# Design review: a minibinder for a sea urchin NAD(P)-binding protein

A methionine on one of the target's helices sat at the center of this site, flanked by hydrophobic side chains, with a glycine-rich loop farther off. The target was an NAD(P)-binding domain-containing protein from Euechinoidea, and the 88-residue binder met it with an N-terminal loop and two helices. The complexes were modeled, and every binding outcome was predicted from them rather than measured.

Target sequence: MKFAIVGATGGSGLCIVRQALDGGHEVTAIVRNKAKLEDIQHDSFKVVEGDVFSAESLQPHFEGCDAVFSCLGSQSLIYSTTIYSAPMRAIVTAMRGAQVKRILMMSSWYVKVDPDDDPGYMARWVVRSMLSKPLADLTVMEQFLEDEGQDIDYTIVKPPHLIDGPSTGQEIVVEIGRQFCDTQIRKMSRADVARFMLANVKTEEHFKKALAIGIKS

Starting binder: SNDDFDDYDATEEELEDMEERLRAFRAALAFFLAILLAYRRNKRNGGDTGMSDEEYEEFAREYRGYVEMFLDLYRIFLRLRERYRRRQ

The predicted pose of the binder on its target:
């Protein structure tokens, strides 16, 4: 398959690039700074400069792709009001122009809090006090896809706290339509998230769904 | 992602906000630790803790996970602050 990857210089995006190439796929990475990817030498790999806020910048690089991966979202200290939502609008616009329907994108646990699905006292305290600002724009991003993205086969992938490290090969729990998983493990390697996303490009059950994912305890 | 934020040019105001929120997170961790220590003290003294041993172990596991999260976020903050310092 041929994939376009946005956020490819990030830890999660780099994992997707490497695993997709190892799986025999063609990869176009759209990046702000090509220097971070100069070490990857592969005949099926192309690096292009692009602006994730500009559909016109993205569209040529989506043409002929089977799917788009967006790795811009995860737990972050950076709290621009549109840092996640504005790129997603540009990506979807570019996908429509390129006639690409499939996207998997990263969000996070606890985005779009469900008052009837209590994550517990610590999680509520942390979300309310520490994470409320970064989760607000991810909420806008997710709501945009739900309201305006029904012509797109999107999957919103919502991991817990991300760490670096190799794929563990451990079983990945999926909770469709929830904001967290029932697991005692509250972290996940970026390599395991990448493994999940690549394994589920064609999983139609996940189309137009938000998935909380985690490591089975 | 760590790498997505290694080359982000945070403003002074953003760094101050990040630091303030990290301080609040550290204060929350201190409060959660106090709860764990109070349970252990009351259990040792034969008192009613209001929490089963299983509930305590789950709370302790969750606490340790948030400590790890704090350390990871603090490391990211330090990298962004160093990048800011170099630009000055």
């Amino acid at each position: 398959m041929k994939f376009a990857i946005v956020g490819a210089t990030g830890g999660s995006g780099l994992c997707i690039v490497r695993q997709a190439l190892d799986g025999g796929h063609e990869v176009t990475a759209i990046v702000r700074n090509k220097a971070k990817l100069e070490d990857i030498q592969h005949d099926s790999f192309k690096v292009v400069e692009g602006d994730v806020f500009s559909a016109e910048s993205l569209q040529p690089h989506f043409e002929g792709c089977d799917a788009v991966f967006s790795c811009l979202g995860s737990q972050s200290l950076i709290y621009s009001t549109t840092i996640y939502s504005a790129p997603m609008r540009a990506i979807v616009t570019a996908m429509r122009g390129a006639q690409v329907k499939r996207i998997l994108m990263m969000s996070s646990w606890y985005v779009k809090v469900d008052p009837d699905d209590d994550p517990g006292y610590m999680a509520r305290w942390v979300v309310r006090s520490m994470l409320s600002k970064p989760l607000a724009d991810l909420t806008v991003m997710e709501q945009f896809l739900e309201d305006e993205g029904q012509d797109i086969d999107y999957t919103i992938v919502k991991p817990p706290h991300l760490i670096d490290g190799p794929s563990t090969g451990q079983e990945i729990v999926v909770e469709i339509g929830r904001q967290f998983c029932d697991t005692q493990i509250r972290k996940m390697s970026r390599a395991d998230v990448a493994r999940f996303m690549l394994a589920n490009v064609k999983t139609e059950e996940h189309f137009k769904k938000a998935l909380a994912i985690g490591i089975k305890s | 992602s760590n790498d997505d934020f290694d080359d982000y040019d945070a403003t002074e105001e953003e760094l101050e906000d990040m630091e303030e929120r990290l301080r609040a997170f550290r204060a929350a961790l201190a409060f959660f630790l106090a709860i764990l220590l109070a349970y252990r003290r009351n259990k040792r003294n034969g008192g009613d803790t209001g929490m089963s041993d299983e509930e305590y172990e789950e709370f302790a596991r969750e606490y340790r996970g948030y400590v790890e999260m704090f350390l990871d976020l603090y490391r990211i903050f330090l990298r962004l602050r160093e990048r800011y310092r170099r630009r000055q």

The central methionine was target Met130. Every mutation was in the binder, and each design was made from and compared with the parent sequence, meaning the best design up to that point.

## The helical faces and the N-terminal loop

The first design combined N2A and D72A. Binder Asn2, in the loop, grazed target Asp164 and Arg190, while Asp72 on helix 2 hydrogen-bonded to target His161. The pair left a weaker predicted binder. No reliable pose emerged, so the loss of Asp72's hydrogen-bonding group was only a plausible cause.

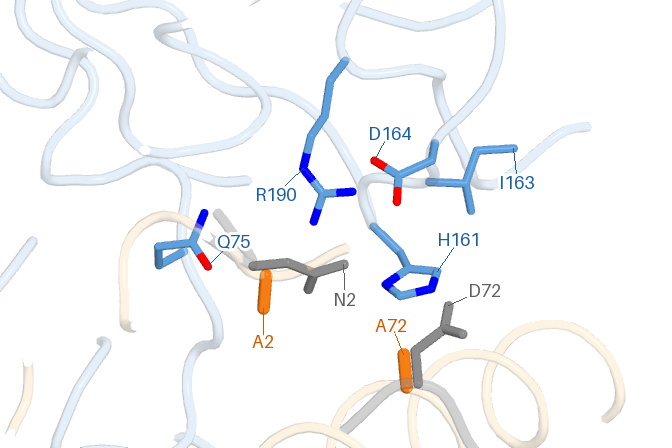
N2A and D72A near target His161, Asp164 and Arg190, with old side chains in gray, new ones in orange and target residues in blue. In every panel, a dashed line is a polar contact in that particular model; a bond that most other predictions lack is treated as absent in the text.

F32P replaced a helix 1 phenylalanine that rested on target Met122 and Trp125. Our calculations indicated that it disfavored complex formation. The binder could not be placed with confidence; proline removed the aromatic surface and probably disturbed the helix too.

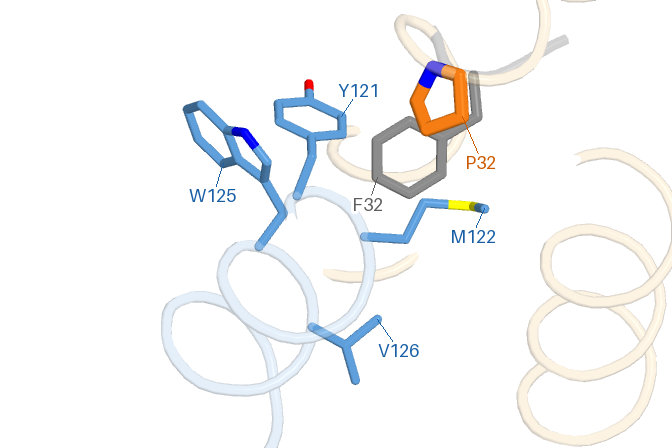
F32P beside target Tyr121, Met122 and Trp125.

D3S changed a loop aspartate that skimmed target Gly10 and Gly11, and M18L changed a helix 1 methionine lying against target Leu77 and Ile78. With both, the complex was predicted to be far more stable, and this design became the parent sequence. Binder Ser3 hydrogen-bonded to target Asp164 and, backbone to backbone, to target Gly11. Its neighbor Asp4 gained hydrogen bonds to target Gly11 and Ser12, whereas binder Leu18 only brushed target Met130. A better-seated loop seemed the likely reason, although neither mutation was tested alone.

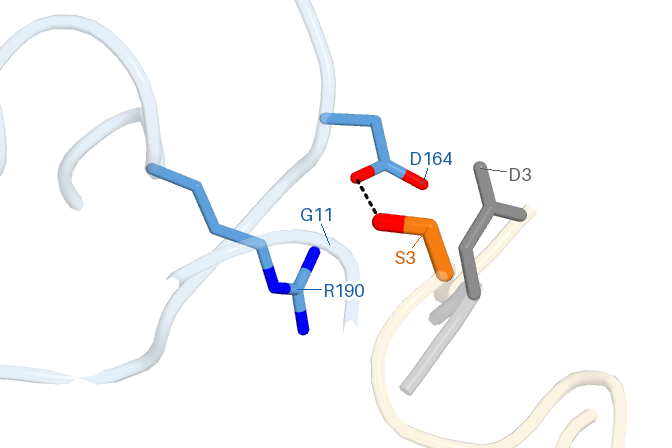
D3S near target Gly11, Asp164 and Arg190, with the old binder laid onto the new pose.

## Around target Met122

F32Y and R61I altered the ring packed against target Tyr121, Met122 and Trp125 and a helix 2 arginine that scarcely reached target Gln184. This binder was a weaker predicted hit than the parent sequence. Its Tyr32 kept the packing and added hydrogen bonds to the same residues, and its Ile61 settled against target Gln184. These contacts did not explain the decline.

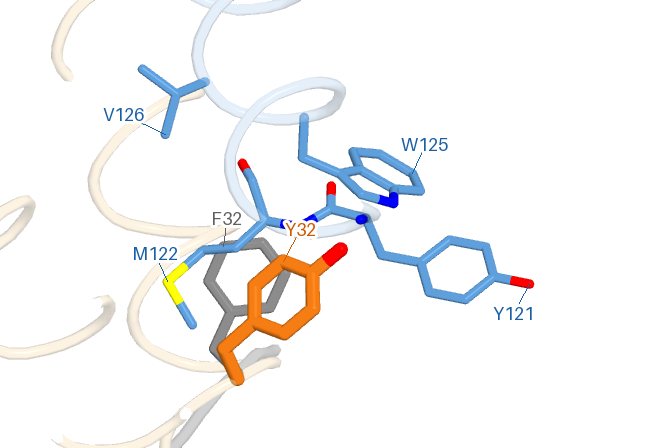
F32Y among target Tyr121, Met122, Trp125 and Val126.

E62D and D72G both fell on helix 2, where Glu62 lay against target Met122 and Arg186 and Asp72 hydrogen-bonded to target His161. Predicted affinity was lower. Binder Asp62 formed a salt bridge with target Arg186, but Gly72 had no lasting contact. Losing the histidine bond, or placing flexible glycine in a helix, may have outweighed that bridge.

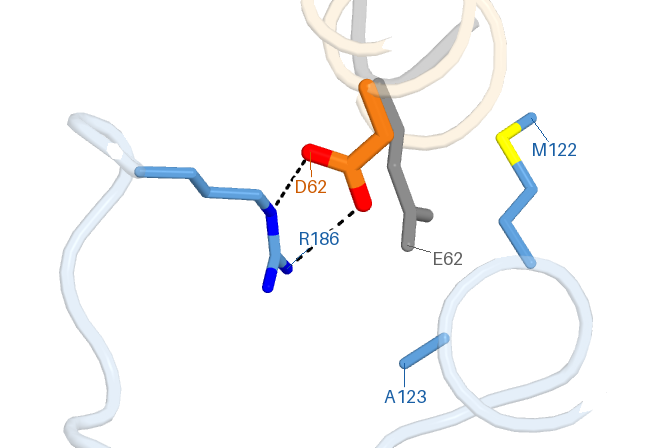
E62D beside target Met122, Ala123 and Arg186.

## Target Met130 and the glycine-rich loop

N2K and R21F came next. Binder Asn2 had a backbone hydrogen bond to target Asp164, and Arg21, on helix 1, bonded to the backbone of target Met130 while leaning on that residue and Pro134. The mutations left a far weaker binder in the model. Its Lys2 met target Leu14 and its Phe21 made broader hydrophobic contact, but the Ser3 side-chain bond to target Asp164 and the Asp17 salt bridge to target Lys133 disappeared. Added packing apparently could not replace the polar links.

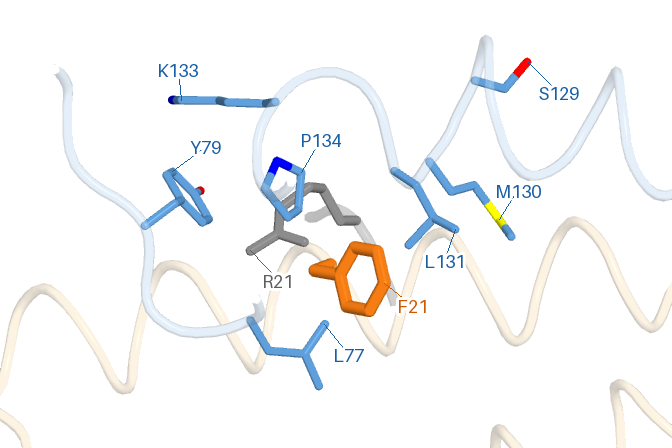
R21F with target Leu77, Met130, Leu131 and Pro134.

S3N and F59L replaced the serine bonded to target Gly11 and Asp164 and a helix 2 phenylalanine touching target Met122. Our calculations indicated that they strongly disfavored the complex. Binder Leu59 still reached the methionine, but Asn3 lost the serine's hydrogen bonds, and binder Asp4 lost bonds to target Ser12 and Gln75. The larger amide probably fitted the loop poorly.

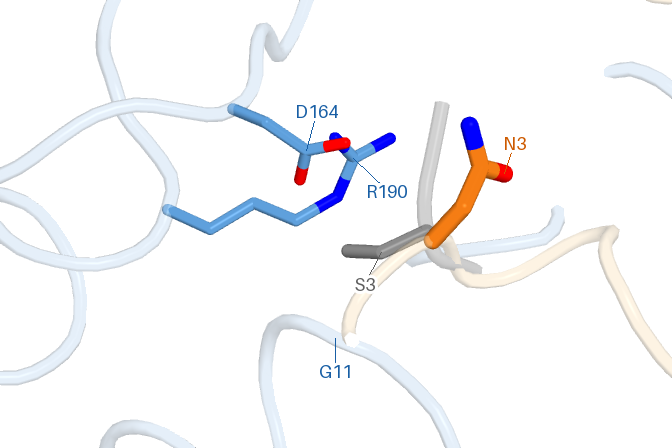
S3N near target Gly11, Asp164 and Arg190.

R21H alone exchanged the arginine that contacted target Met130 and Pro134. With histidine there, the complex was expected to be less stable. The ring packed against target Met130, Lys133 and Pro134 but made no backbone hydrogen bond. As with phenylalanine, this suggested that the position needed arginine's long-reaching donor.

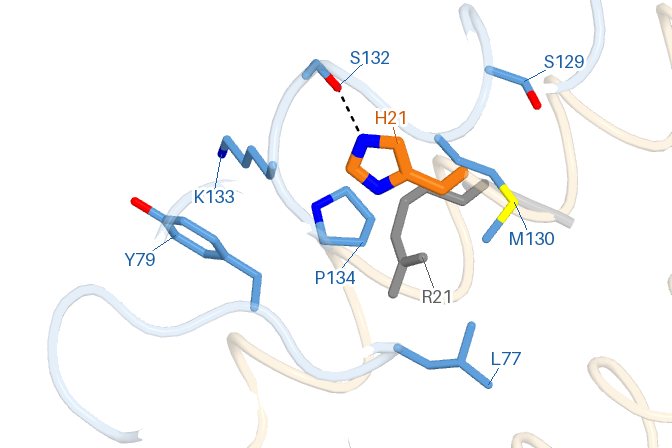
R21H beside target Met130, Lys133 and Pro134.

D4A removed a loop aspartate that hydrogen-bonded to target Gly11, Ser12, Ser74 and Gln75 and formed a salt bridge with target Arg190. The result was a weaker computed hit. Alanine made only glancing contact, and binder Ser3 lost its hydrogen bonds too. Glycine-rich loops often cradle anions with their backbone amides, so the carboxylate probably anchored this whole segment.

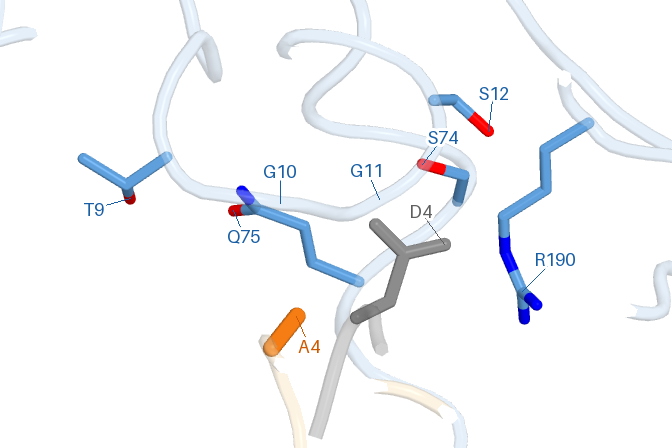
D4A with target Gly11, Ser12, Ser74 and Arg190.

## The hydrophobic center and its surroundings

L18F and L73Y changed a helix 1 leucine that hardly reached target Met130 and a helix 2 leucine resting on target Met130 and His161. Predicted affinity was higher, and both mutations entered the parent sequence. Binder Phe18 packed against target Ile78 and Met130, while Tyr73 kept the leucine's partners and added target Leu77. The larger rings probably filled the space around the methionine more completely.

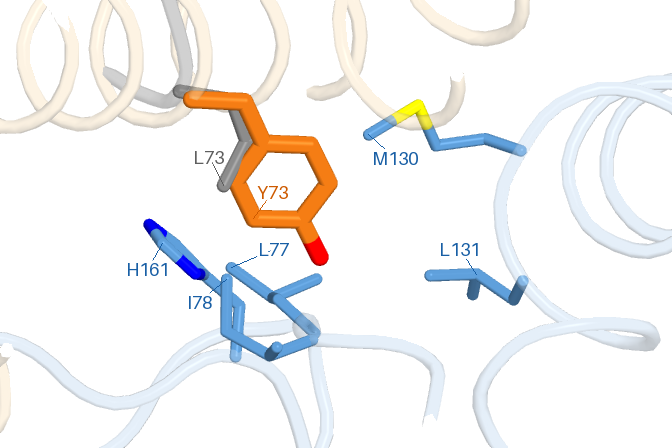
L73Y among target Leu77, Met130, Leu131 and His161.

A30E changed a helix 1 alanine with no persistent target contact. It left an about equally good binder by prediction and was not carried forward. Glutamate found no steady partner either, presumably because the position lay outside the interface.

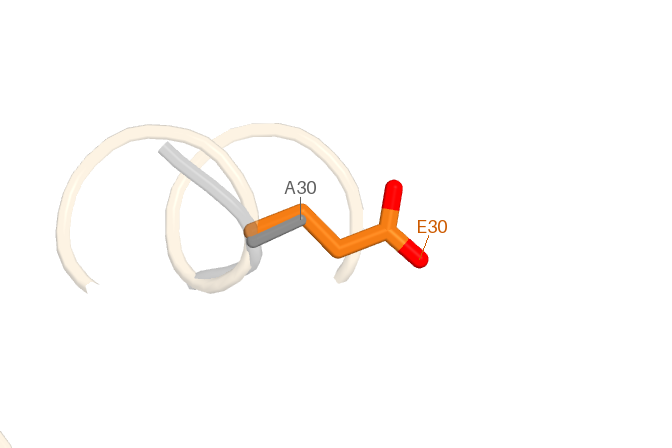
A30E, with no target residue close enough to be drawn.

R21H was then paired with D72F. Binder Arg21 now bonded to the backbones of target Leu77 and Met130, and Asp72 to target His161. Our calculations indicated that the pair heavily disfavored complex formation. No dependable pose was available, but disrupting polar anchors on both helices was a reasonable explanation.

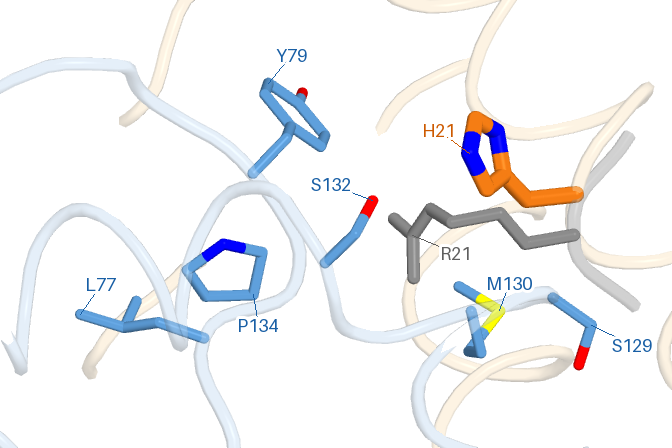
R21H near target Leu77, Met130 and Pro134.

## The edges of the site

S1G and D4T altered the binder's first residue, loosely touching target Leu162, Ile163, Asp164 and Arg190, and the aspartate held by the glycine-rich loop and target Arg190. With these mutations, the modeled complex was far less stable. Binder Gly1 had no steady contact, Thr4 merely rested on target Gly10, and the bonds from binder Ser3 vanished. Like alanine, neutral threonine seemed unable to stand in for the carboxylate.

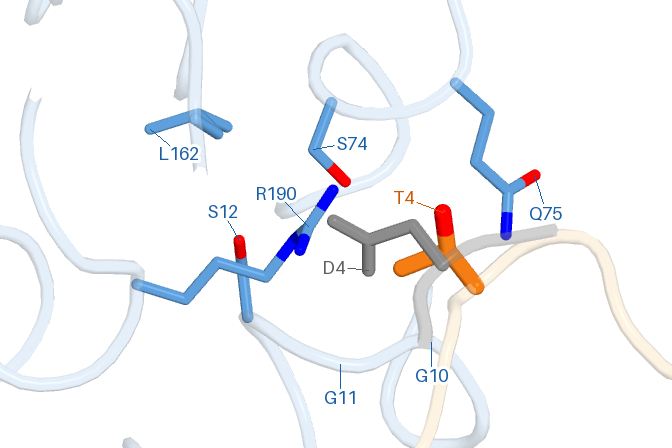
D4T with target Gly10, Gly11, Ser12 and Arg190.

F31H replaced a helix 1 phenylalanine lying against target Tyr121. This binder was a stronger predicted hit and became the parent sequence. Its His31 kept the packing and added a hydrogen bond to the tyrosine, which binder Ile35 now touched as well. A polar ring apparently suited a partner that was itself both aromatic and polar.

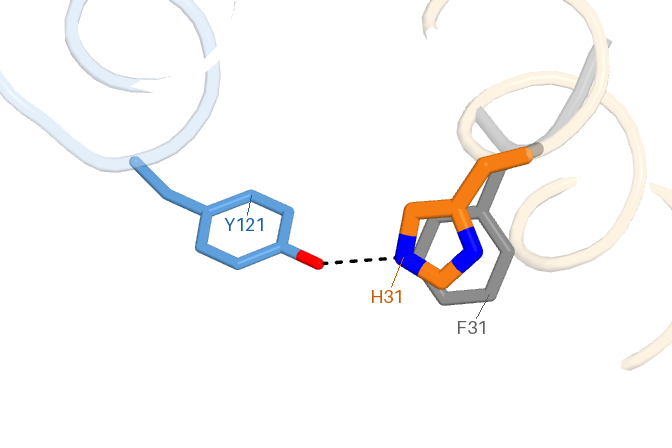
F31H beside target Tyr121.

Y8G removed a loop tyrosine that covered target Ile78. Computed affinity was far lower. Glycine only skirted target Arg32 and Tyr79, and binder Ser3 and Asp4 lost bonds to target Asp164 and Gln75, respectively. The tyrosine had probably braced the loop in addition to burying hydrophobic surface.

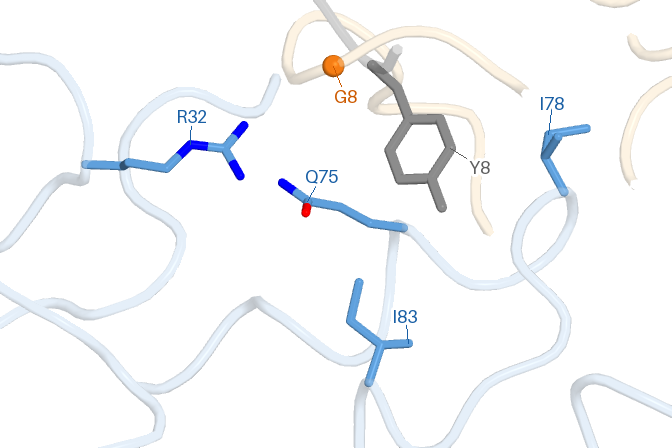
Y8G near target Arg32, Gln75 and Ile78.

S3D and E58D changed the serine bonded to target Gly11 and Asp164 and a helix 2 glutamate in faint contact with target Gln184. They left a much weaker predicted binder. Its Asp58 remained marginal, while Asp3 engaged target Ser12 and Arg190 and binder Asp4 lost its bonds to that serine. The adjacent carboxylates appeared to compete for one site.

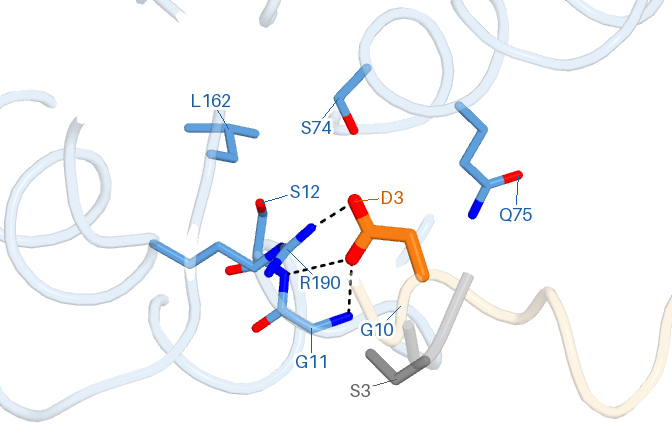
S3D near target Gly11, Ser12 and Arg190, with the old binder overlaid on the new pose.

## Around target Leu77

D17L and Y73L replaced a helix 1 aspartate, which touched target Tyr79 and formed a salt bridge with target Lys133, and the tyrosine spanning target Leu77, Met130, Leu131 and His161. Our calculations indicated that they greatly disfavored binding. Binder Leu17 met target Ser80 without the salt bridge, and Leu73 fell short of target Leu131. Lost charge pairing and looser packing may both have contributed.

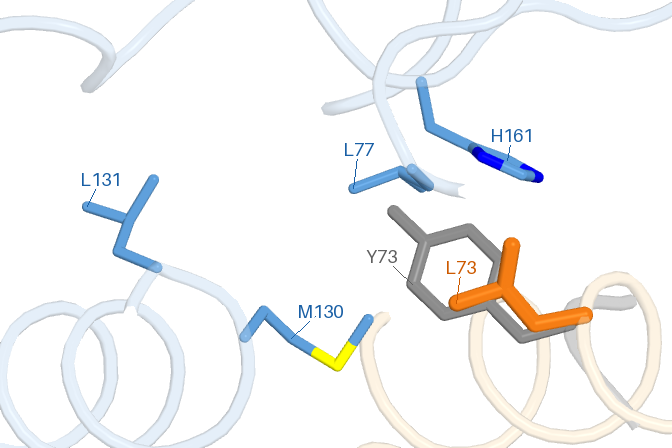
Y73L among target Leu77, Met130, Leu131 and His161.

F5I and A28I changed a loop phenylalanine packed against target Gln75, Leu77 and Ile78 and a helix 1 alanine against target Trp125. With both, the complex was predicted to be less stable. Binder Ile28 kept the tryptophan contact, but Ile5 touched the target only lightly and binder Ser3 lost its hydrogen bonds. The phenyl ring had likely helped position the loop.

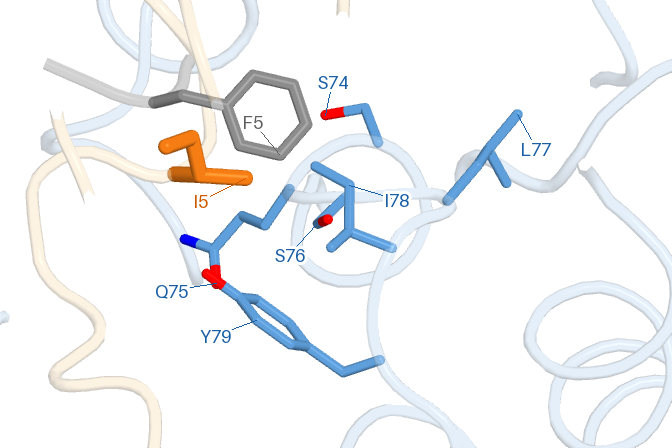
F5I beside target Gln75, Leu77 and Ile78.

## The whole interface

The best design carried D3S, M18F (by way of leucine), F31H and L73Y. It was predicted to bind far better than the starting binder, with a confidently modeled interface.

Final binder: SNSDFDDYDATEEELEDFEERLRAFRAALAHFLAILLAYRRNKRNGGDTGMSDEEYEEFAREYRGYVEMFLDYYRIFLRLRERYRRRQ

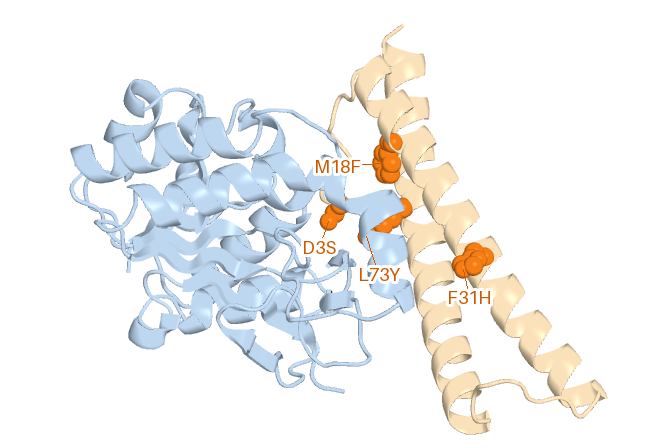
The whole final complex, with the target in pale blue, the binder in pale orange and side chains that differ from the start as orange spheres.

The predictions favored a precisely seated binder loop: small, polar Ser3 for target Gly11 and Asp164, acidic Asp4 for the glycine-rich loop and target Arg190, and aromatic Phe5 and Tyr8 over target Ile78. On the binder's helices, they favored aromatic side chains at 18 and 73 around target Met130, histidine at 31 for target Tyr121, phenylalanine at 32 for target Met122 and Trp125, and arginine at 21 to reach the target backbone. Binder Asp17 and Asp72, facing target Lys133 and His161, also appeared worth keeping, although the evidence for them, as for positions 3, 5, 18 and 73, came from paired mutations.

The predictions argued against a larger or acidic residue at binder position 3, a neutral one at 4, glycine at 8, and proline or tyrosine at 32. They also discouraged trading an established hydrogen bond or salt bridge for hydrophobic bulk.